# Tuning a minibinder against a Sanguibacter DUF3168 protein

The starting design is a 68-residue, three-helix minibinder that lies across the strands and neighbouring loops of a DUF3168 domain-containing protein from Sanguibacter. All structures and binding effects here are computed, not measured.

Target: MLAHIESIKAALVPLGWQVHYVNVPEPPTFPYVLLWSGTGDPGSEPPLCGPMDDLEAVVGVTVVAGSPEGVLMVQSAVRAVLSPGDARTRLTVAGRAASLKRTGGQTVQVDRDVKIPGTNTSPAFSVDLYDLHSTPAT

Starting design: NNSPFAAFAEEVIDRYRREGGDKRTLRAMRQGLRKEKQIKRWLNGHDDSSPSFRRLDELEREVEALLA

Predicted complex (target, then binder):
Amino acid sequence: MLAHIESIKAALVPLGWQVHYVNVPEPPTFPYVLLWSGTGDPGSEPPLCGPMDDLEAVVGVTVVAGSPEGVLMVQSAVRAVLSPGDARTRLTVAGRAASLKRTGGQTVQVDRDVKIPGTNTSPAFSVDLYDLHSTPAT
Amino acid sequence: NNSPFAAFAEEVIDRYRREGGDKRTLRAMRQGLRKEKQIKRWLNGHDDSSPSFRRLDELEREVEALLA
Repeated sequence: MLAHIESIKAALVPLGWQVHYVNVPEPPTFPYVLLWSGTGDPGSEPPLCGPMDDLEAVVGVTVVAGSPEGVLMVQSAVRAVLSPGDARTRLTVAGRAASLKRTGGQTVQVDRDVKIPGTNTSPAFSVDLYDLHSTPAT
Repeated sequence: NNSPFAAFAEEVIDRYRREGGDKRTLRAMRQGLRKEKQIKRWLNGHDDSSPSFRRLDELEREVEALLA
């Protein structure tokens, strides 16, 4: 799993926003992208190479920004990289035939319980879910 | 509670309880809840007693119970 998360991060680097997985900095820079998955934290995740070499997992992607408009802009760019048109899209992972497909999520929401430090503005965010499929390359 | 991530997590949990199915989304949601708690805690000045933080914590434990 870790190699797949690092490849997702690498694919998003050209967009220029912060991308986090295991550790979110305090303070985070807005806007940012947060990755999460069903295979646990990197320090506790077993090696991918088990009796079954295939990986099927859900990857969550949270976009956080200072406005709903900012979220929509970042989310659109992330979707275009990871799963344009919600199509199953190749993810480059060394030695793997890996792909992502966006399968669902939550529309843009404002978190009215909190404010961005030093502002009177509540952060906005969205959630997308991606199906990760990965098999050994032959 | 006004946490939209908590509302999303509730929907995922409610759907799993009604329909069952594979646990992949619940496993992902467990980590999603842990990460959201980290961010919420920081935004609330490291105050773990806020209602929104406590709700996320409750939902994480509920997901863990469903995965057990």

Binder helix 1 rests F5 and F8 on the target's strands. Helix 2 supplies most of the interface, running from target E56 past W36 to the loops around P27 and P117. Helix 3 touches target D113. Every substitution below is made in the binder and judged against the current lead, initially this design.

## 1. T25D/K40F

Problem: Does T25D/K40F gain or lose affinity for the target?

Solution: It loses predicted affinity. Binder T25 only grazes target V58 and L129, while K40 forms a salt bridge with target D111. The variant cannot be placed reliably. Losing that charge pair may hurt, as may putting aspartate beside hydrophobic residues.

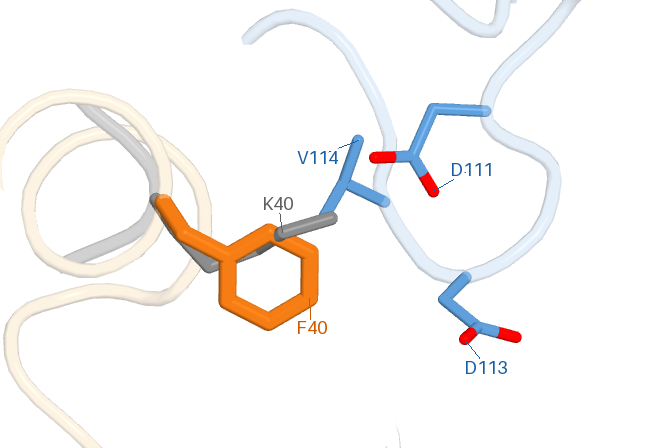
K40F near target D111, D113 and V114, with the old side chain gray, the new one orange and target residues blue. The close-ups each come from a single predicted structure, whose polar contacts are dashed; the text follows the consensus of the predictions, so the two can differ.

## 2. F8H/S52Q

Problem: What does F8H/S52Q do to the strength of the complex?

Solution: It is predicted to weaken it. Binder F8 lies against target G105, Q106, V127 and L129, and S52 meets target D113. The new contacts are uncertain, but polar histidine plausibly suits that partly greasy patch less well.

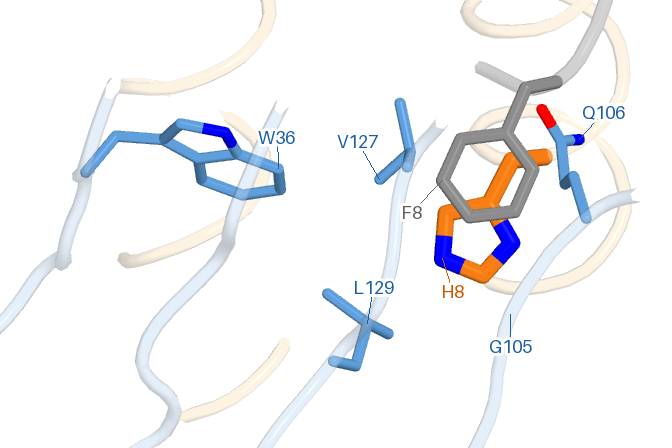
F8H with target W36, G105, Q106, V127 and L129.

## 3. Q31G/S52P

Problem: Gain, loss or no change from Q31G/S52P?

Solution: A large predicted loss, with no dependable binding geometry. Glycine removes a side chain that touches target W36 and hydrogen-bonds to the target's S37 backbone. Proline replaces the serine beside target D113. Either could also destabilize its helix.

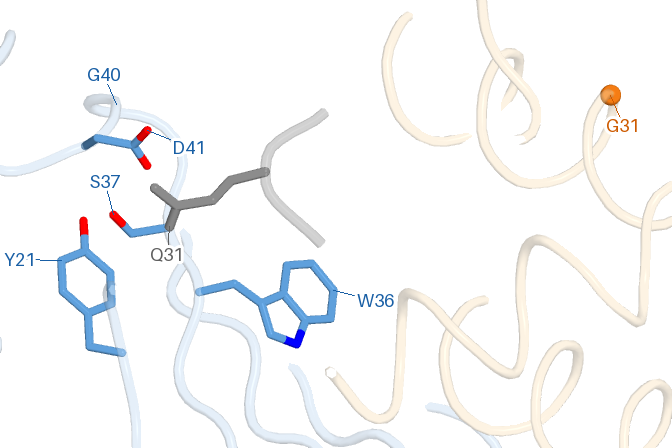
Q31G, overlaid on the lead's pose, with target Y21, W36 and S37.

## 4. A28V/H46R

Problem: A28V/H46R: good idea or bad idea for binding?

Solution: Bad idea; predicted binding drops sharply. Binder A28 nestles against target W36, S37 and V58, and loop residue H46 hydrogen-bonds to target E26. Valine is bulkier and less helix-friendly than alanine, but without a trustworthy pose the cause stays open.

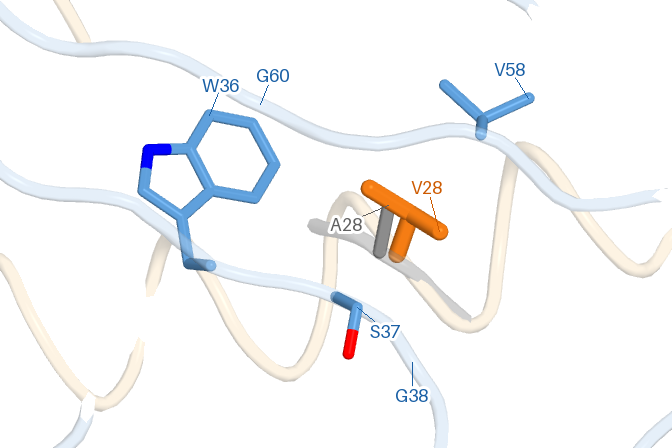
A28V among target W36, S37 and V58.

## 5. K35F

Problem: Does K35F make this binder stickier?

Solution: No, it is predicted to be about equally sticky. This helix 2 position trades a hydrogen bond to the target's V22 backbone for packing against target Y21, V22, L34 and W36. Binder L43 also loses target P117, so gains and losses may cancel. The lead stays.

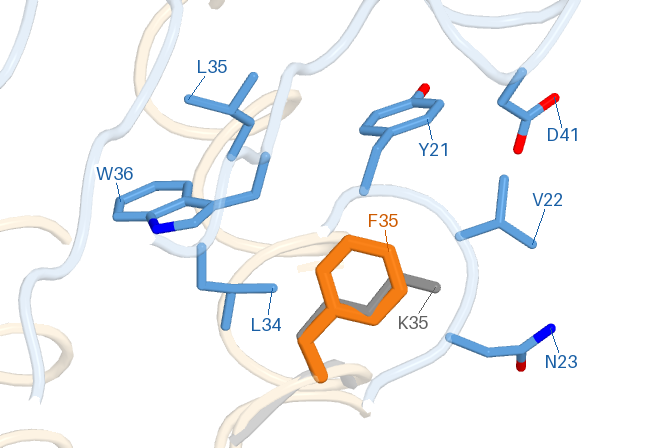
K35F with target Y21, V22, L34 and W36.

## 6. I39F/H46Y

Problem: Is I39F/H46Y harmful or helpful?

Solution: Neither, by prediction, so it is set aside. Binder position 39 swaps one nonpolar partner, target V24, for another, P123. Tyrosine keeps histidine's hydrogen bond to target E26.

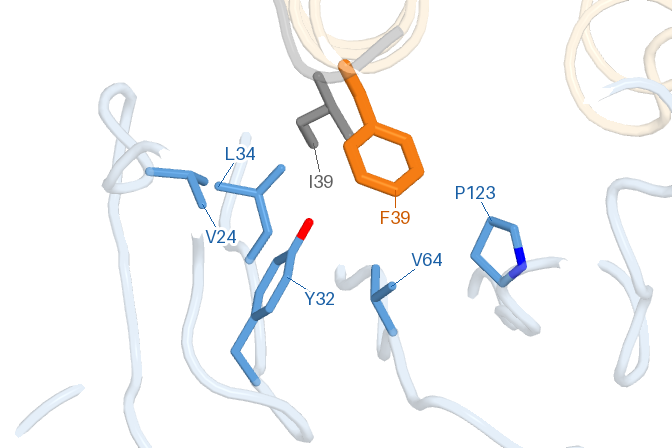
I39F with target V24, L34 and P123.

## 7. R27Y/M29Q

Problem: Does the R27Y/M29Q variant gain or lose affinity?

Solution: It loses computed affinity, and its placement is unclear. In the lead, R27 touches target G38 and M29 leans on target W36. Polar glutamine may cover that aromatic ring less well, though tyrosine could share the blame.

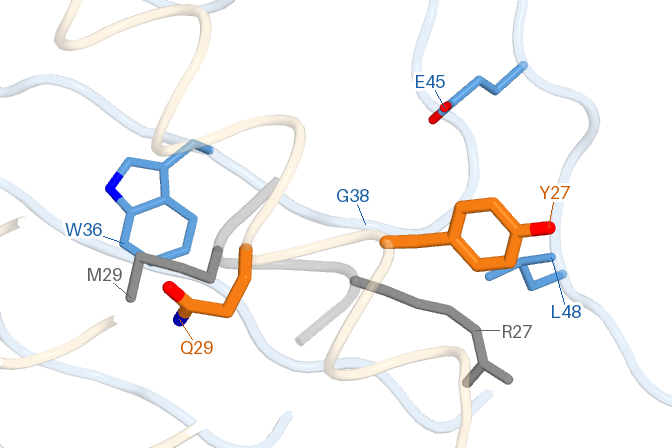
R27Y/M29Q near target W36, G38 and E45.

## 8. K35P/L43F

Problem: How does K35P/L43F affect the strength of the complex?

Solution: It greatly weakens the modelled complex, leaving no reliable pose. Binder K35 normally bonds to the target's V22 backbone, and L43 meets target V114 and P117. Proline within helix 2 is the likelier culprit, since it interrupts helical hydrogen bonding.

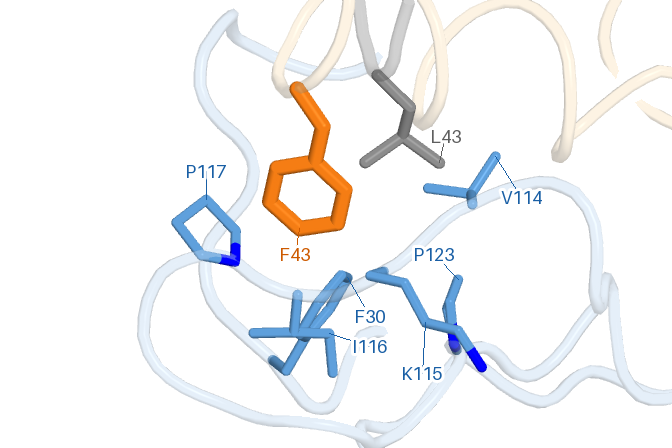
L43F beside target V114, I116, P117 and P123.

## 9. G32V/K40H

Problem: Gain, loss or no change from G32V/K40H?

Solution: A predicted loss, with the new contacts unresolved. Binder G32 skims target W36, where valine might crowd the ring. Histidine, mostly neutral, is probably a poor replacement for lysine opposite target D111.

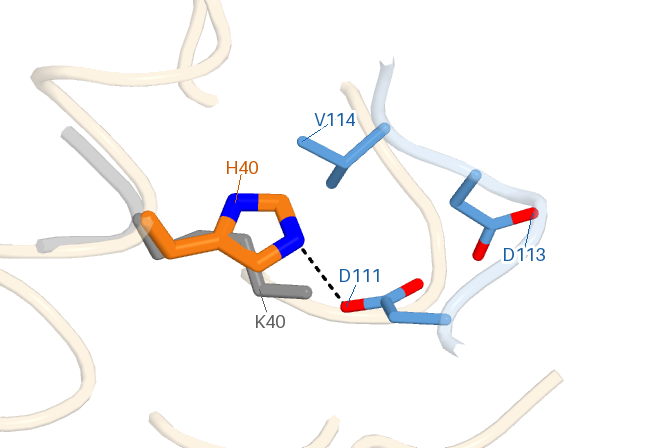
K40H with target D111, D113 and V114.

## 10. N2Q/R24Y

Problem: Is N2Q/R24Y a good or bad idea for binding?

Solution: Bad; expected binding falls steeply, and no convincing pose emerges. Binder N2, in a loop, hardly reaches target D113, whereas R24 on helix 2 forms a salt bridge with target E56. Losing that positive charge seems the stronger explanation.

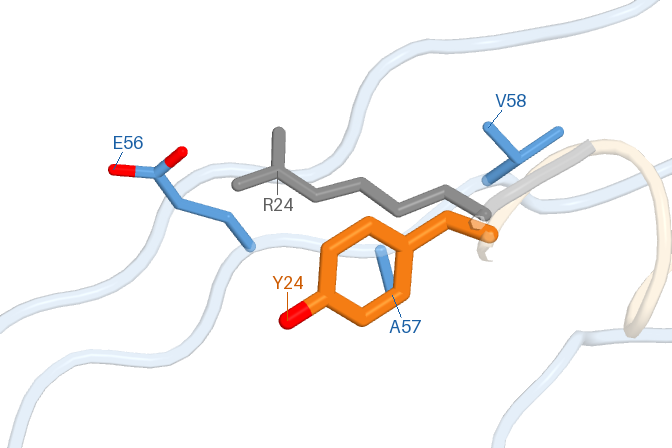
R24Y, overlaid on the lead's pose, with target E56, A57 and V58.

## 11. H46N

Problem: Does H46N make the binder stickier?

Solution: No, predicted stickiness is about the same, and the lead stays. Asparagine gives up the hydrogen bond to target E26 and finds no lasting partner, suggesting that this bond contributes little.

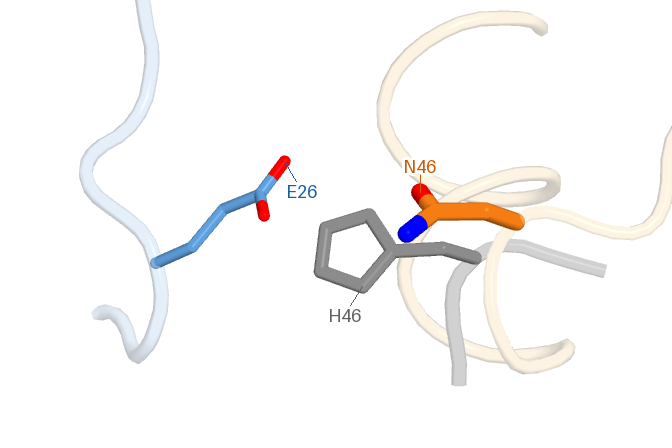
H46N beside target E26.

## 12. L43F

Problem: Is L43F alone harmful or helpful?

Solution: Helpful, the prediction says, and it becomes the current lead. Leucine on helix 2 reaches target V114 and P117; phenylalanine keeps both and adds K115, I116 and P123. The larger ring appears to fill this mostly hydrophobic loop surface better. That also points to proline as the problem in design 8.

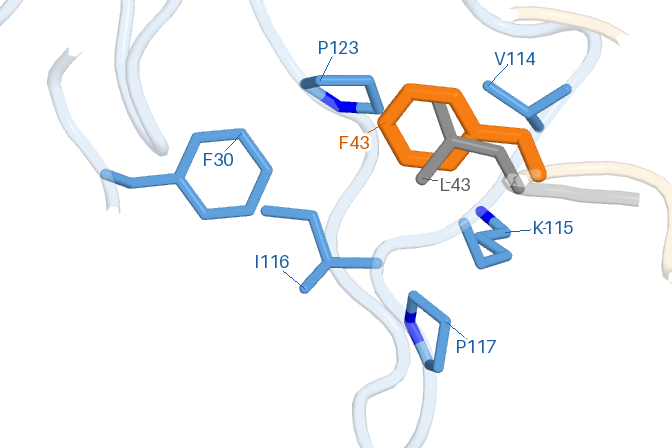
L43F with target V114, K115, I116, P117 and P123.

## 13. R30Q

Problem: Does R30Q gain or lose affinity?

Solution: Neither; predicted affinity is essentially unchanged, so R30 stays. This helix 2 arginine only brushes target E45, and glutamine makes no persistent contact, so little seems at stake.

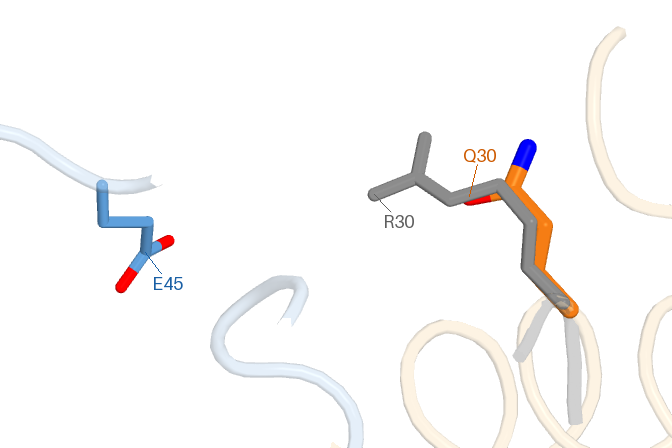
R30Q near target E45.

## 14. N1D/F5A

Problem: What does N1D/F5A do to the complex?

Solution: It is predicted to weaken it severely, and the binder's position becomes uncertain. Binder N1 scarcely meets target D113, but F5 sits against target W36, F125 and V127. Alanine probably leaves that hydrophobic cluster uncovered.

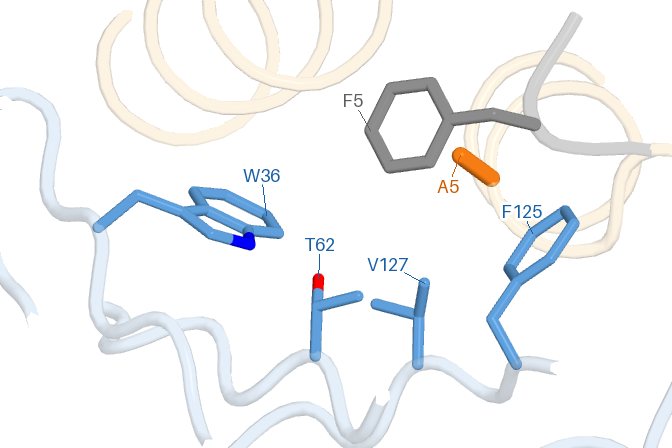
F5A with target W36, T62, F125 and V127.

## 15. K35S/K40R

Problem: Gain, loss or no change from K35S/K40R?

Solution: A large predicted gain, and both join L43F in the current lead. Serine keeps the hydrogen bond to the target's V22 backbone, though not lysine's packing. Where K40 paired with target D111, arginine bridges both D111 and D113 and touches V114. Its broad charged group seems well suited to neighbouring aspartates.

Binder Q31 also gains target V22, while binder Q38 meets target N23 and bonds to the V24 backbone. Neither substitution can claim sole credit.

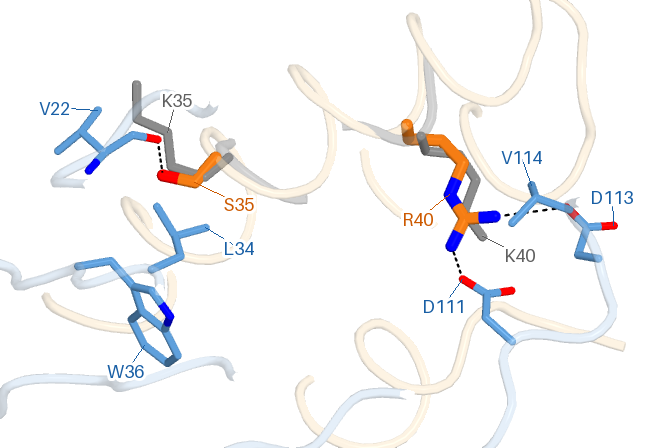
K35S/K40R with target V22, D111, D113 and V114.

## 16. R27G/A28V

Problem: R27G/A28V: good idea or bad idea?

Solution: Bad idea; predicted binding drops. In the current lead, R27 forms a salt bridge with target E45, whereas glycine merely skims the surface around target G38. Valine keeps alanine's contacts and adds target V59, and binder R24 and R30 gain contacts too. The lost bridge, or two adjacent poor helix formers, may outweigh those additions.

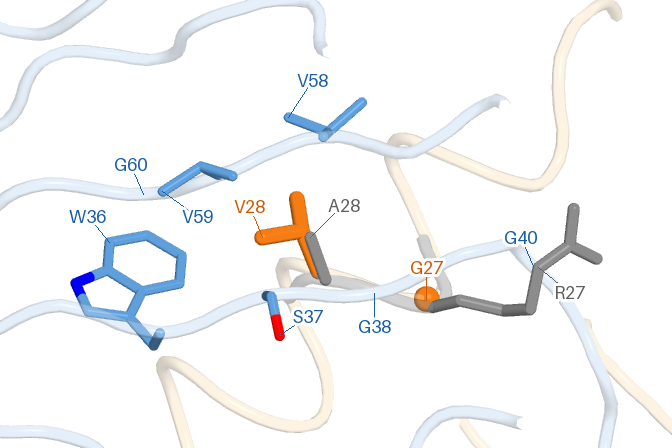
R27G/A28V with target W36, S37, G38, V58 and V59.

## 17. S35F/E36H

Problem: Does S35F/E36H make the binder stickier?

Solution: Yes, it is predicted to be stickier and becomes the current lead. Phenylalanine exchanges serine's hydrogen bond for packing against target Y21, V22, L34, L35 and W36. Histidine removes a negative charge near target D111, rests against target W36 and hydrogen-bonds to target T62.

Binder Q31 also gains a hydrogen bond to target Y21, and I39 reaches target L34, while some packing is lost elsewhere. K35F was neutral earlier, hinting that histidine matters, but that was in a different background.

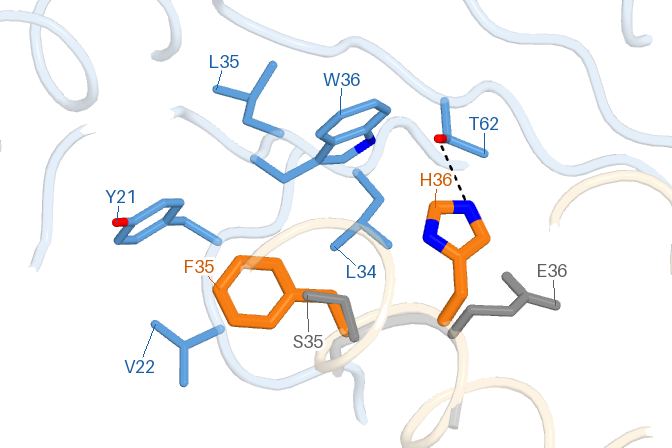
S35F/E36H with target Y21, V22, L34, W36 and T62.

## 18. W42R

Problem: Is W42R harmful or helpful?

Solution: Harmful, by prediction. Late in helix 2, tryptophan spans target E26, P27, P28, F30, I116 and P117. Arginine instead pairs with target E26 and bonds to the target backbone at V24 and P25, while binder H46 loses its hydrogen bond. These polar contacts apparently cannot replace a broad ring against proline-rich loops.

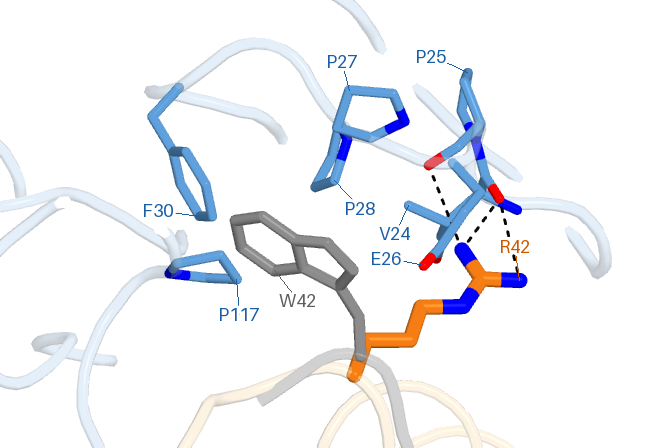
W42R with target V24, E26, P27, P28 and P117.

## 19. R27K

Problem: Does R27K gain or lose affinity?

Solution: Neither; computed affinity holds about steady, and the lead stays. Binder R27 now rests against target G38, and lysine preserves both that contact and the charge.

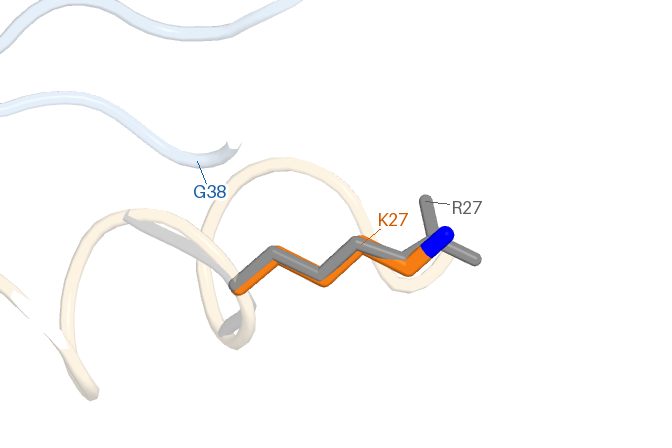
R27K beside target G38.

## What this target wants

The best design is number 17, carrying K35F/E36H/K40R/L43F relative to the start. It is predicted to bind far better, with a confidently modelled interface.

Final design: NNSPFAAFAEEVIDRYRREGGDKRTLRAMRQGLRFHKQIRRWFNGHDDSSPSFRRLDELEREVEALLA

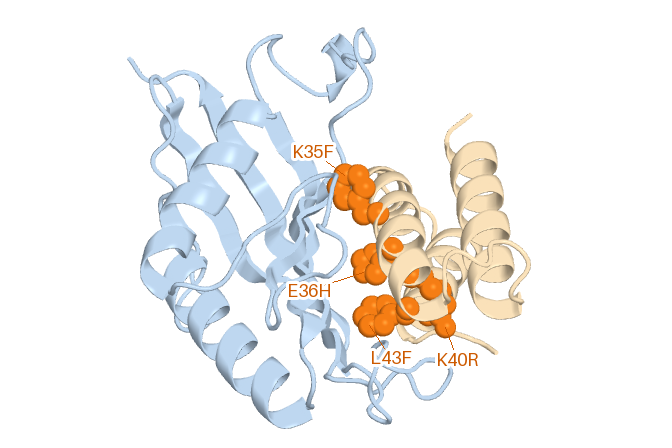
The final complex, with the target pale blue, the binder pale orange and side chains that differ from the start as orange spheres.

The predictions favor hydrophobic cover for the target's strands around W36 and V127, supplied by binder F5, F8, M29 and F35, with a small alanine at 28. They also favor large aromatics at binder positions 42 and 43, against the target's proline-rich loops.

Around that packing, they favor complementary polar groups: binder R24 opposite target E56 and D131, R40 opposite target D111 and D113, and hydrogen bonding from binder Q31 and H36. Binder positions 30, 35, 39 and 46 tolerate some change, and 27 accepts lysine.

The predictions argue against proline or new glycines in the helices, smaller or polar replacements for binder F5, F8 and W42, and loss of positive charge at 24 or 40. An acidic residue at 36 also looks best avoided. Many of these lessons come from paired substitutions, so each position's share remains an inference.